Mutating a minibinder against a DNA repair methyltransferase

The target is the inducible methylated-DNA--protein-cysteine methyltransferase from the Bacteroidota/Chlorobiota group, or possibly one domain of it: MEEQDFYQKVYDVTRQIPLGRVTTYGSIAKFIGAPQSARVVGYALNASHGLPDVPAHRVVNRKGLLTGRHHFATPDLMEKRLKKEGVKVENNQIINFKKYLWQPEQH

The starting design is a 78-residue minibinder: MNYTPSDRRMIEIVESFGESMRPVTIAYLRKKGYSLEEAEELLRELREELDRAPSGKEYFRIFDEWYGKNIPWYDDFF

Here is the predicted structure of the unmutated complex.
């Protein structure tokens, strides 16, 4: 798998996350056939902020923490976007994480 | 060292992540007891080691190990 192909796959999967749902770096990595690459997924998503159709704010760590918030224009922007979509967030953590968790699936 | 296009892409992405994290990294090190000068010197030392990386894979490894050692919440970032 070429690295350019990997990054495009990350963005494509991220585009599939429904409004009001979230997934994790690890779930994306697993879905694209690279289950040990959660860190590279995170790096790719940080690089995606110039891509307006990639909802990077819907990707959180495995505990439901908004660890990617520091890559947004302001540190509260990630939380604000999720709240507008109906996701409960307190102290940079999704409340009732399982309720909002979405996993990419093959059809 | 002349990197392949694939290695340059990987380095750019990891470097961009590190730059985004720089203020948070410095704030954490200062909270831990490092002066601003000491925190900046640790990051300068990391940059010097990264600049010597022979490949994107080694760049990633050096970056990842430094953060795992010095920034304990890094393992939980993802």

The site on the target is mostly helical. Tyr43 lies at its center, with Arg39, Val40 and Asn46 nearby, and the surface extends to Tyr7, Tyr25, His70, His71 and a loop carrying Asn61, Arg62 and Thr67. The binder meets it with helix 1, helix 3 and a C-terminal loop. All structures and binding effects here are computed, and none has been tested experimentally. Each mutant is made from, and compared with, the current lead, which at first is the starting design.

Mutant 1. The predicted grip of the F17L variant on the target loosens greatly. In binder helix 1, Phe17 rests against the target's Tyr43, Asn46 and His71. Branched leucine may fit that space poorly, but the mutant has no reliable bound structure to check. Phe17 stays.

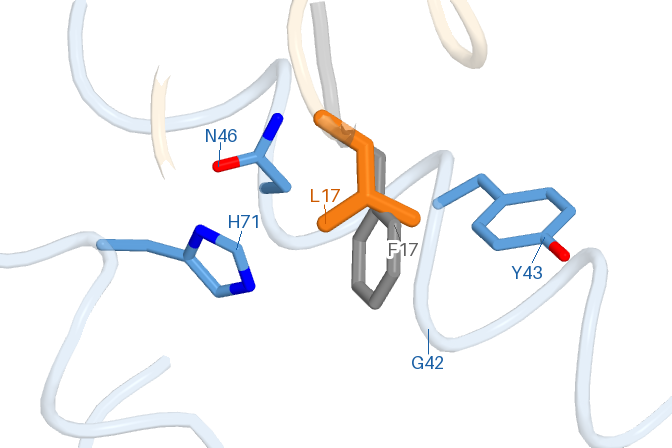
F17L overlaid on the lead's pose near target Tyr43, Asn46 and His71, with the old side chain gray, the new one orange and target residues blue. Only one of the repeated predictions is pictured each time, with dashes for its possible hydrogen bonds; some don't hold up in repeat predictions, and the text doesn't count them.

Mutant 2. The change is G68Q, and the modeled hold is neither tighter nor looser. Gly68, in binder helix 3, has no lasting contact with the target, and glutamine only grazes the target's Arg39. The mutation is set aside.

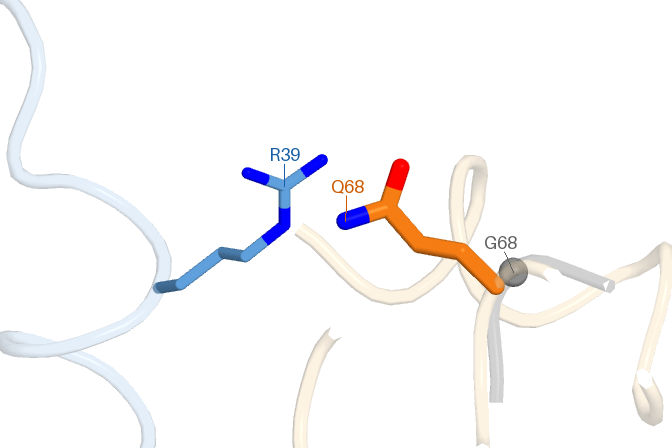
G68Q beside target Arg39.

Mutant 3. With F17N and F60M, predicted affinity stays about where it was. The binder's Asn17 gives up the target's His71 but lies against Tyr43, hydrogen-bonding to its backbone and to Asn46. In helix 3, Met60 covers the target's Val40 and Tyr43 as phenylalanine does. Elsewhere, binder Asp64 gains a hydrogen bond to Tyr43, while Val14 leaves that ring and Ser16 and Ser20 lose hydrogen bonds to Asn46. Gains and losses may cancel, and the lead is unchanged.

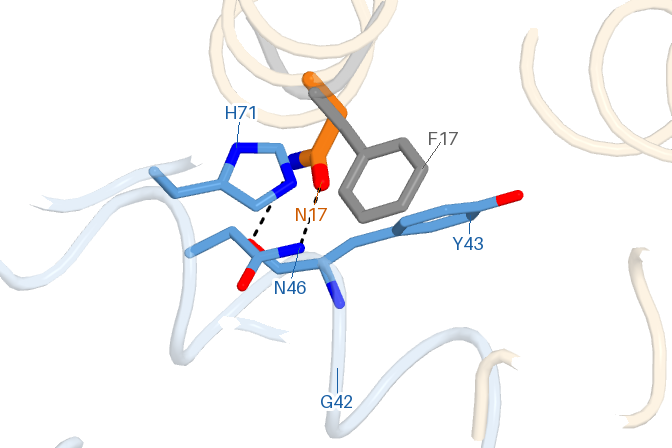
F17N among target Gly42, Tyr43, Asn46 and His71.

Mutant 4. Together, F60W and F63L are predicted to weaken binding severely. Both helix 3 phenylalanines press on the target's Tyr43. Enlarging one and shrinking the other may spoil that fit, but the mutant cannot be placed with confidence, and neither mutation can be blamed alone. Both are dropped.

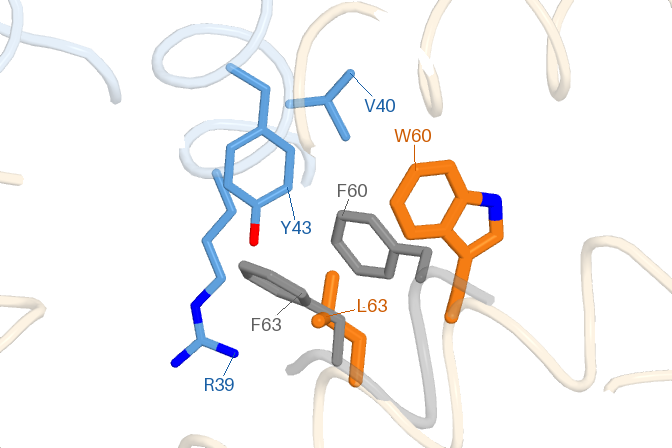
F60W and F63L overlaid on the lead's pose, with target Arg39, Val40 and Tyr43.

Mutant 5. The computed grip of the V14E variant loosens. Val14, in binder helix 1, offers a small nonpolar surface to the target's Tyr43. No dependable pose emerges for glutamate, whose charge is plausibly costly to bury beside that ring. Valine is retained.

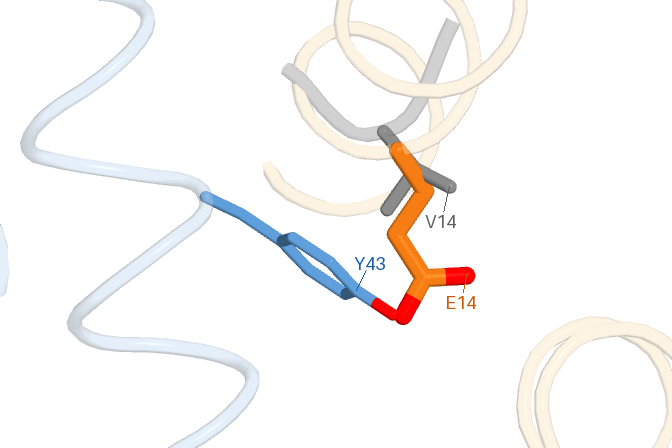
V14E next to target Tyr43.

Mutant 6. The mutation is D64W, and the expected hold is far looser. From binder helix 3, Asp64 lies against the target's Arg39 and forms a salt bridge with it. Tryptophan removes the charge and adds bulk, either of which could explain why no convincing complex is found. Asp64 stays.

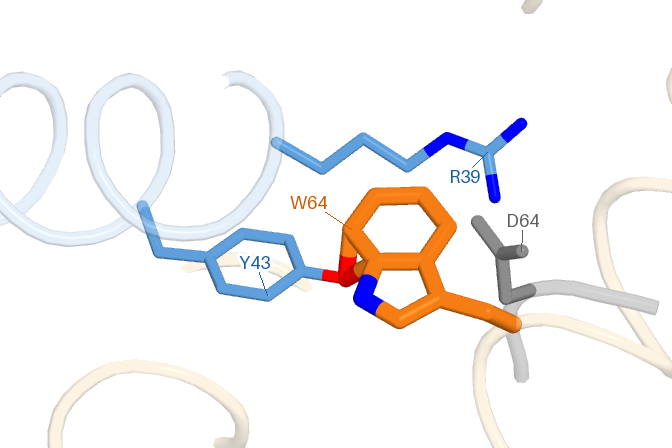
D64W with target Arg39 and Tyr43.

Mutant 7. With G68Q and F77L, predicted affinity rises. In the binder's terminal loop, Leu77 keeps phenylalanine's packing and backbone hydrogen bond with the target's Thr67 but no longer reaches the target's Gly68. Binder Gln68 again just brushes target Arg39. Since G68Q alone makes little difference, F77L probably supplies the gain, by itself or with its partner, though the contacts do not show why. This mutant becomes the current lead.

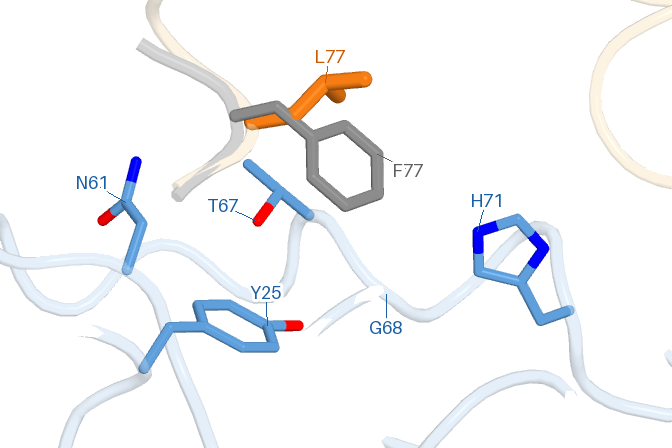
F77L near target Asn61, Thr67 and Gly68.

Mutant 8. Combining D64V and L77K greatly weakens modeled binding and leaves the binder's placement uncertain. Valine cannot form aspartate's salt bridge to the target's Arg39, and lysine puts a charge where leucine meets the target's Thr67. The result agrees with a need for Asp64 without isolating it. Neither mutation is kept.

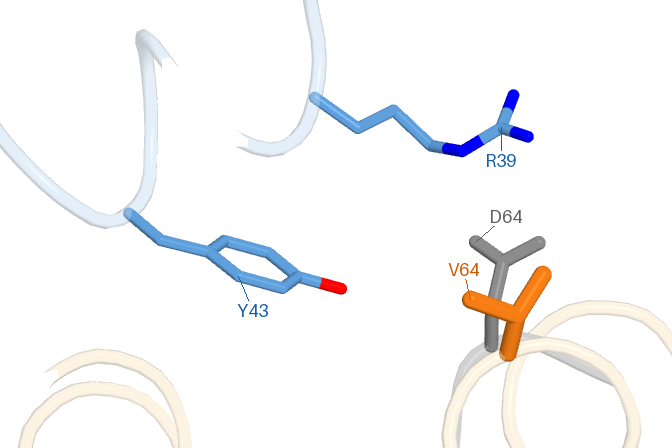
D64V overlaid on the lead's pose, beside target Arg39 and Tyr43.

Mutant 9. The predicted grip of the variant carrying F17M and M21R loosens sharply. Helix 1 loses the ring that faces the target's Tyr43 and Asn46, and gains a charge at a position that adjoins the target's His71 in the starting design. Without a trustworthy pose, the cause remains open. The lead stands.

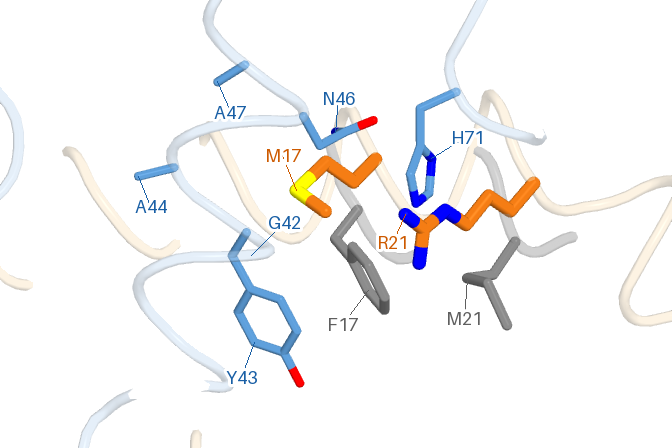
F17M and M21R overlaid on the lead's pose, near target Tyr43, Asn46 and His71.

Mutant 10. The changes are M10I and Y74F, and the computed hold is about the same. In binder helix 1, Met10 skims the target's Tyr7, whereas Ile10 leans on its Glu3. In the binder's loop, Phe74 keeps contact with target Arg39 and, lacking a hydroxyl, packs against Tyr43 instead of hydrogen-bonding to it. Binder Asp64 picks up a hydrogen bond to Tyr43. The pair is not adopted.

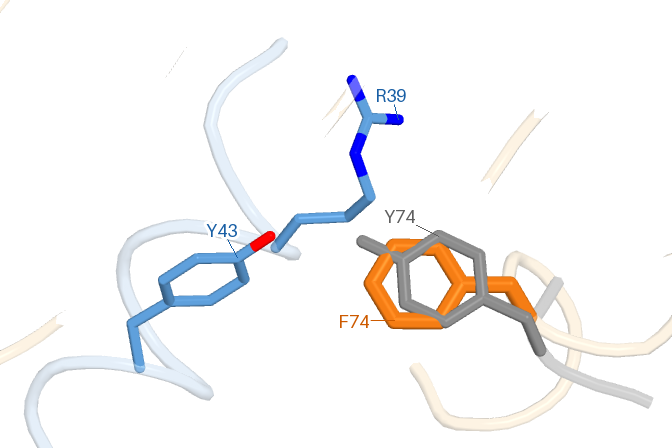
Y74F with target Arg39 and Tyr43.

Mutant 11. With R9L and Y74Q, expected affinity falls steeply. Leu9, in binder helix 1, touches the target's Tyr7 as arginine does, but Gln74 loses tyrosine's contacts with the target's Arg39 and Tyr43. Binder Ser16 and Ser20 also lose hydrogen bonds to target Asn46, and new polar contacts from binder Asp64 and Asp76 apparently do not compensate. The missing ring is a plausible but unproven cause, and both mutations are discarded.

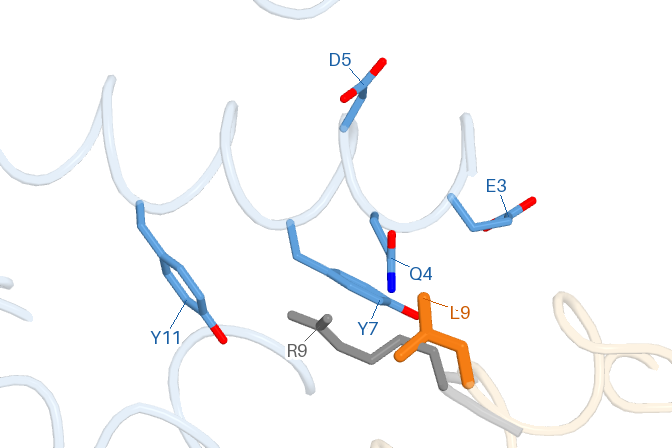
R9L near target Gln4, Tyr7 and Tyr11.

Mutant 12. D75L with D76L is predicted to weaken binding greatly. In the current lead's loop, Asp75 grazes the target's Arg62 and Asp76 makes a backbone hydrogen bond to its Asn61. The leucines make only glancing contacts, while binder Tyr74 lets go of target Arg39 and Tyr43, and Leu77 stops packing against Thr67. This suggests that the loop shifts, at a cost that new hydrogen bonds from binder Asp64 and Gln68 cannot repay. The aspartates stay.

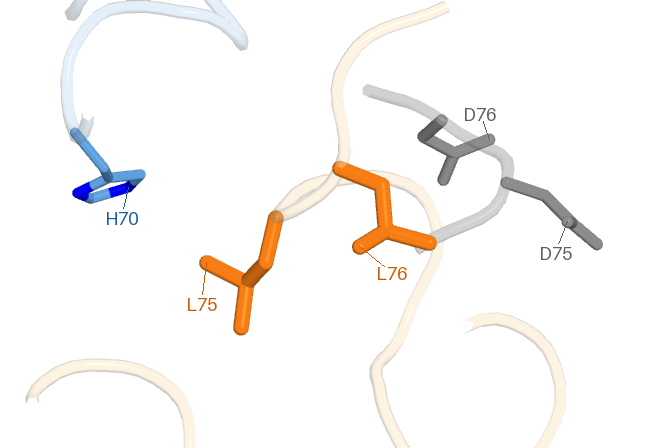
D75L and D76L near target His70, with the lead overlaid on the mutant's pose.

Mutant 13. The modeled grip of the variant carrying M10T and Y74F tightens. Binder Thr10 turns methionine's faint contact with the target's Tyr7 into a hydrogen bond. Binder Phe74 again sits against target Arg39 and Tyr43, and Asp64 hydrogen-bonds to Tyr43, although Val14 slips off that ring. Only position 10 differs from mutant 10, so threonine seems to suit it better than isoleucine, probably through its hydroxyl. Both mutations join the current lead.

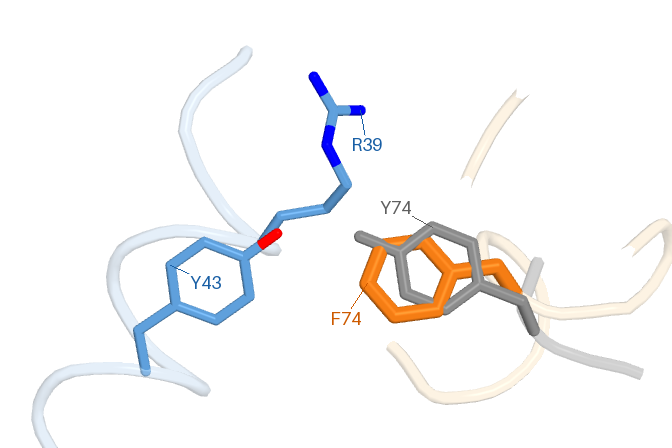
Y74F beside target Arg39 and Tyr43.

Mutant 14. The change is the reversion F74Y, and the predicted hold is looser. Binder Tyr74 recovers its hydrogen bond to the target's Tyr43 and Val14 its packing, but Asp64 loses its bond to that residue. Tyr74 and Asp64 may compete for the same target hydroxyl. This single mutation shows that Phe74 contributes when Thr10 is present, and it is kept.

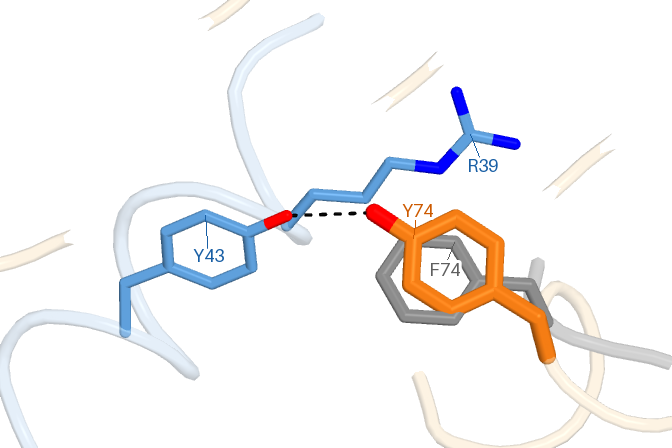
F74Y with target Arg39 and Tyr43.

Mutant 15. With F60M, computed affinity rises. Binder Met60 covers the target's Val40 and Tyr43 just as phenylalanine does, and binder Val14 returns to Tyr43. A flexible side chain may let the helices settle more closely around that ring. In mutant 3, F17N or the different background may have hidden this benefit. Met60 enters the current lead.

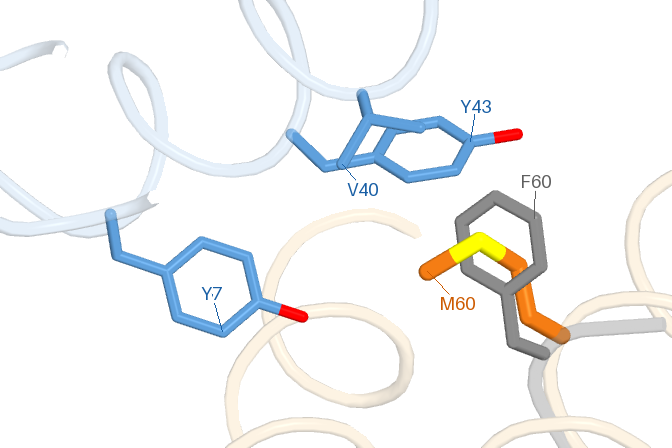
F60M near target Tyr7, Val40 and Tyr43.

Mutant 16. F63Y and F78I together weaken predicted binding severely. Binder Tyr63 still meets the target's Tyr43. At the binder's end, Ile78 keeps the target's Tyr25, Ala38 and Arg39, loses Gly42 and adds a backbone hydrogen bond with Arg62. Despite other new contacts, binder Val14 leaves Tyr43 and Asp64 loses its packing and salt bridge with Arg39. These losses may explain the result, but cannot be assigned to either mutation. Neither is kept.

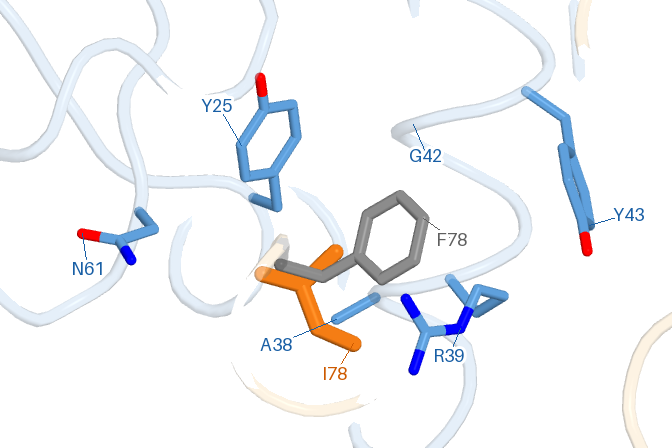
F78I among target Tyr25, Ala38, Arg39 and Gly42.

The best design overall is mutant 15, which carries M10T, F60M, G68Q, Y74F and F77L and is predicted to bind far better than the start: MNYTPSDRRTIEIVESFGESMRPVTIAYLRKKGYSLEEAEELLRELREELDRAPSGKEYMRIFDEWYQKNIPWFDDLF

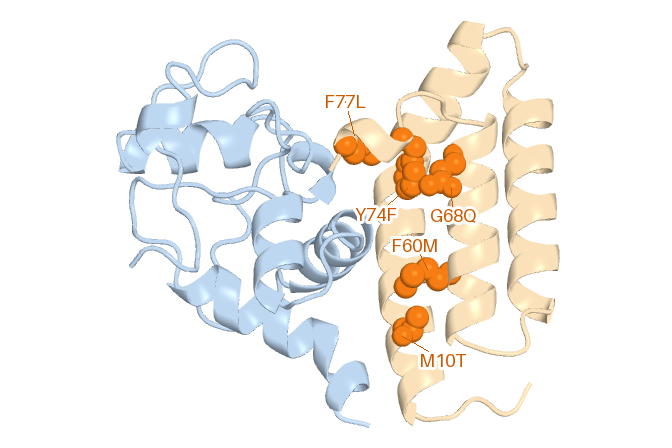
The final complex, with the target pale blue, the binder pale orange and side chains that differ from the start as orange spheres.

The predictions favor a binder that surrounds the target's Tyr43 with nonpolar side chains: Ile13, Val14, Phe17, Phe63, a flexible Met60 and a hydroxyl-free Phe74. Polar partners complete the interface, with binder Asp64 engaging target Arg39 and Tyr43, Thr10 bonding to target Tyr7, and Ser16 and Ser20 bonding to target Asn46. In the binder's loop, they favor aspartates at 75 and 76, leucine at 77 against target Thr67, and phenylalanine at 78 against target Tyr25 and Arg39.

They disfavor glutamate at binder position 14, leucine at 17 and tryptophan at 64. Making both loop aspartates hydrophobic, or removing the ring at 63, 74 or 78, also looks risky, though that evidence comes only from paired mutations.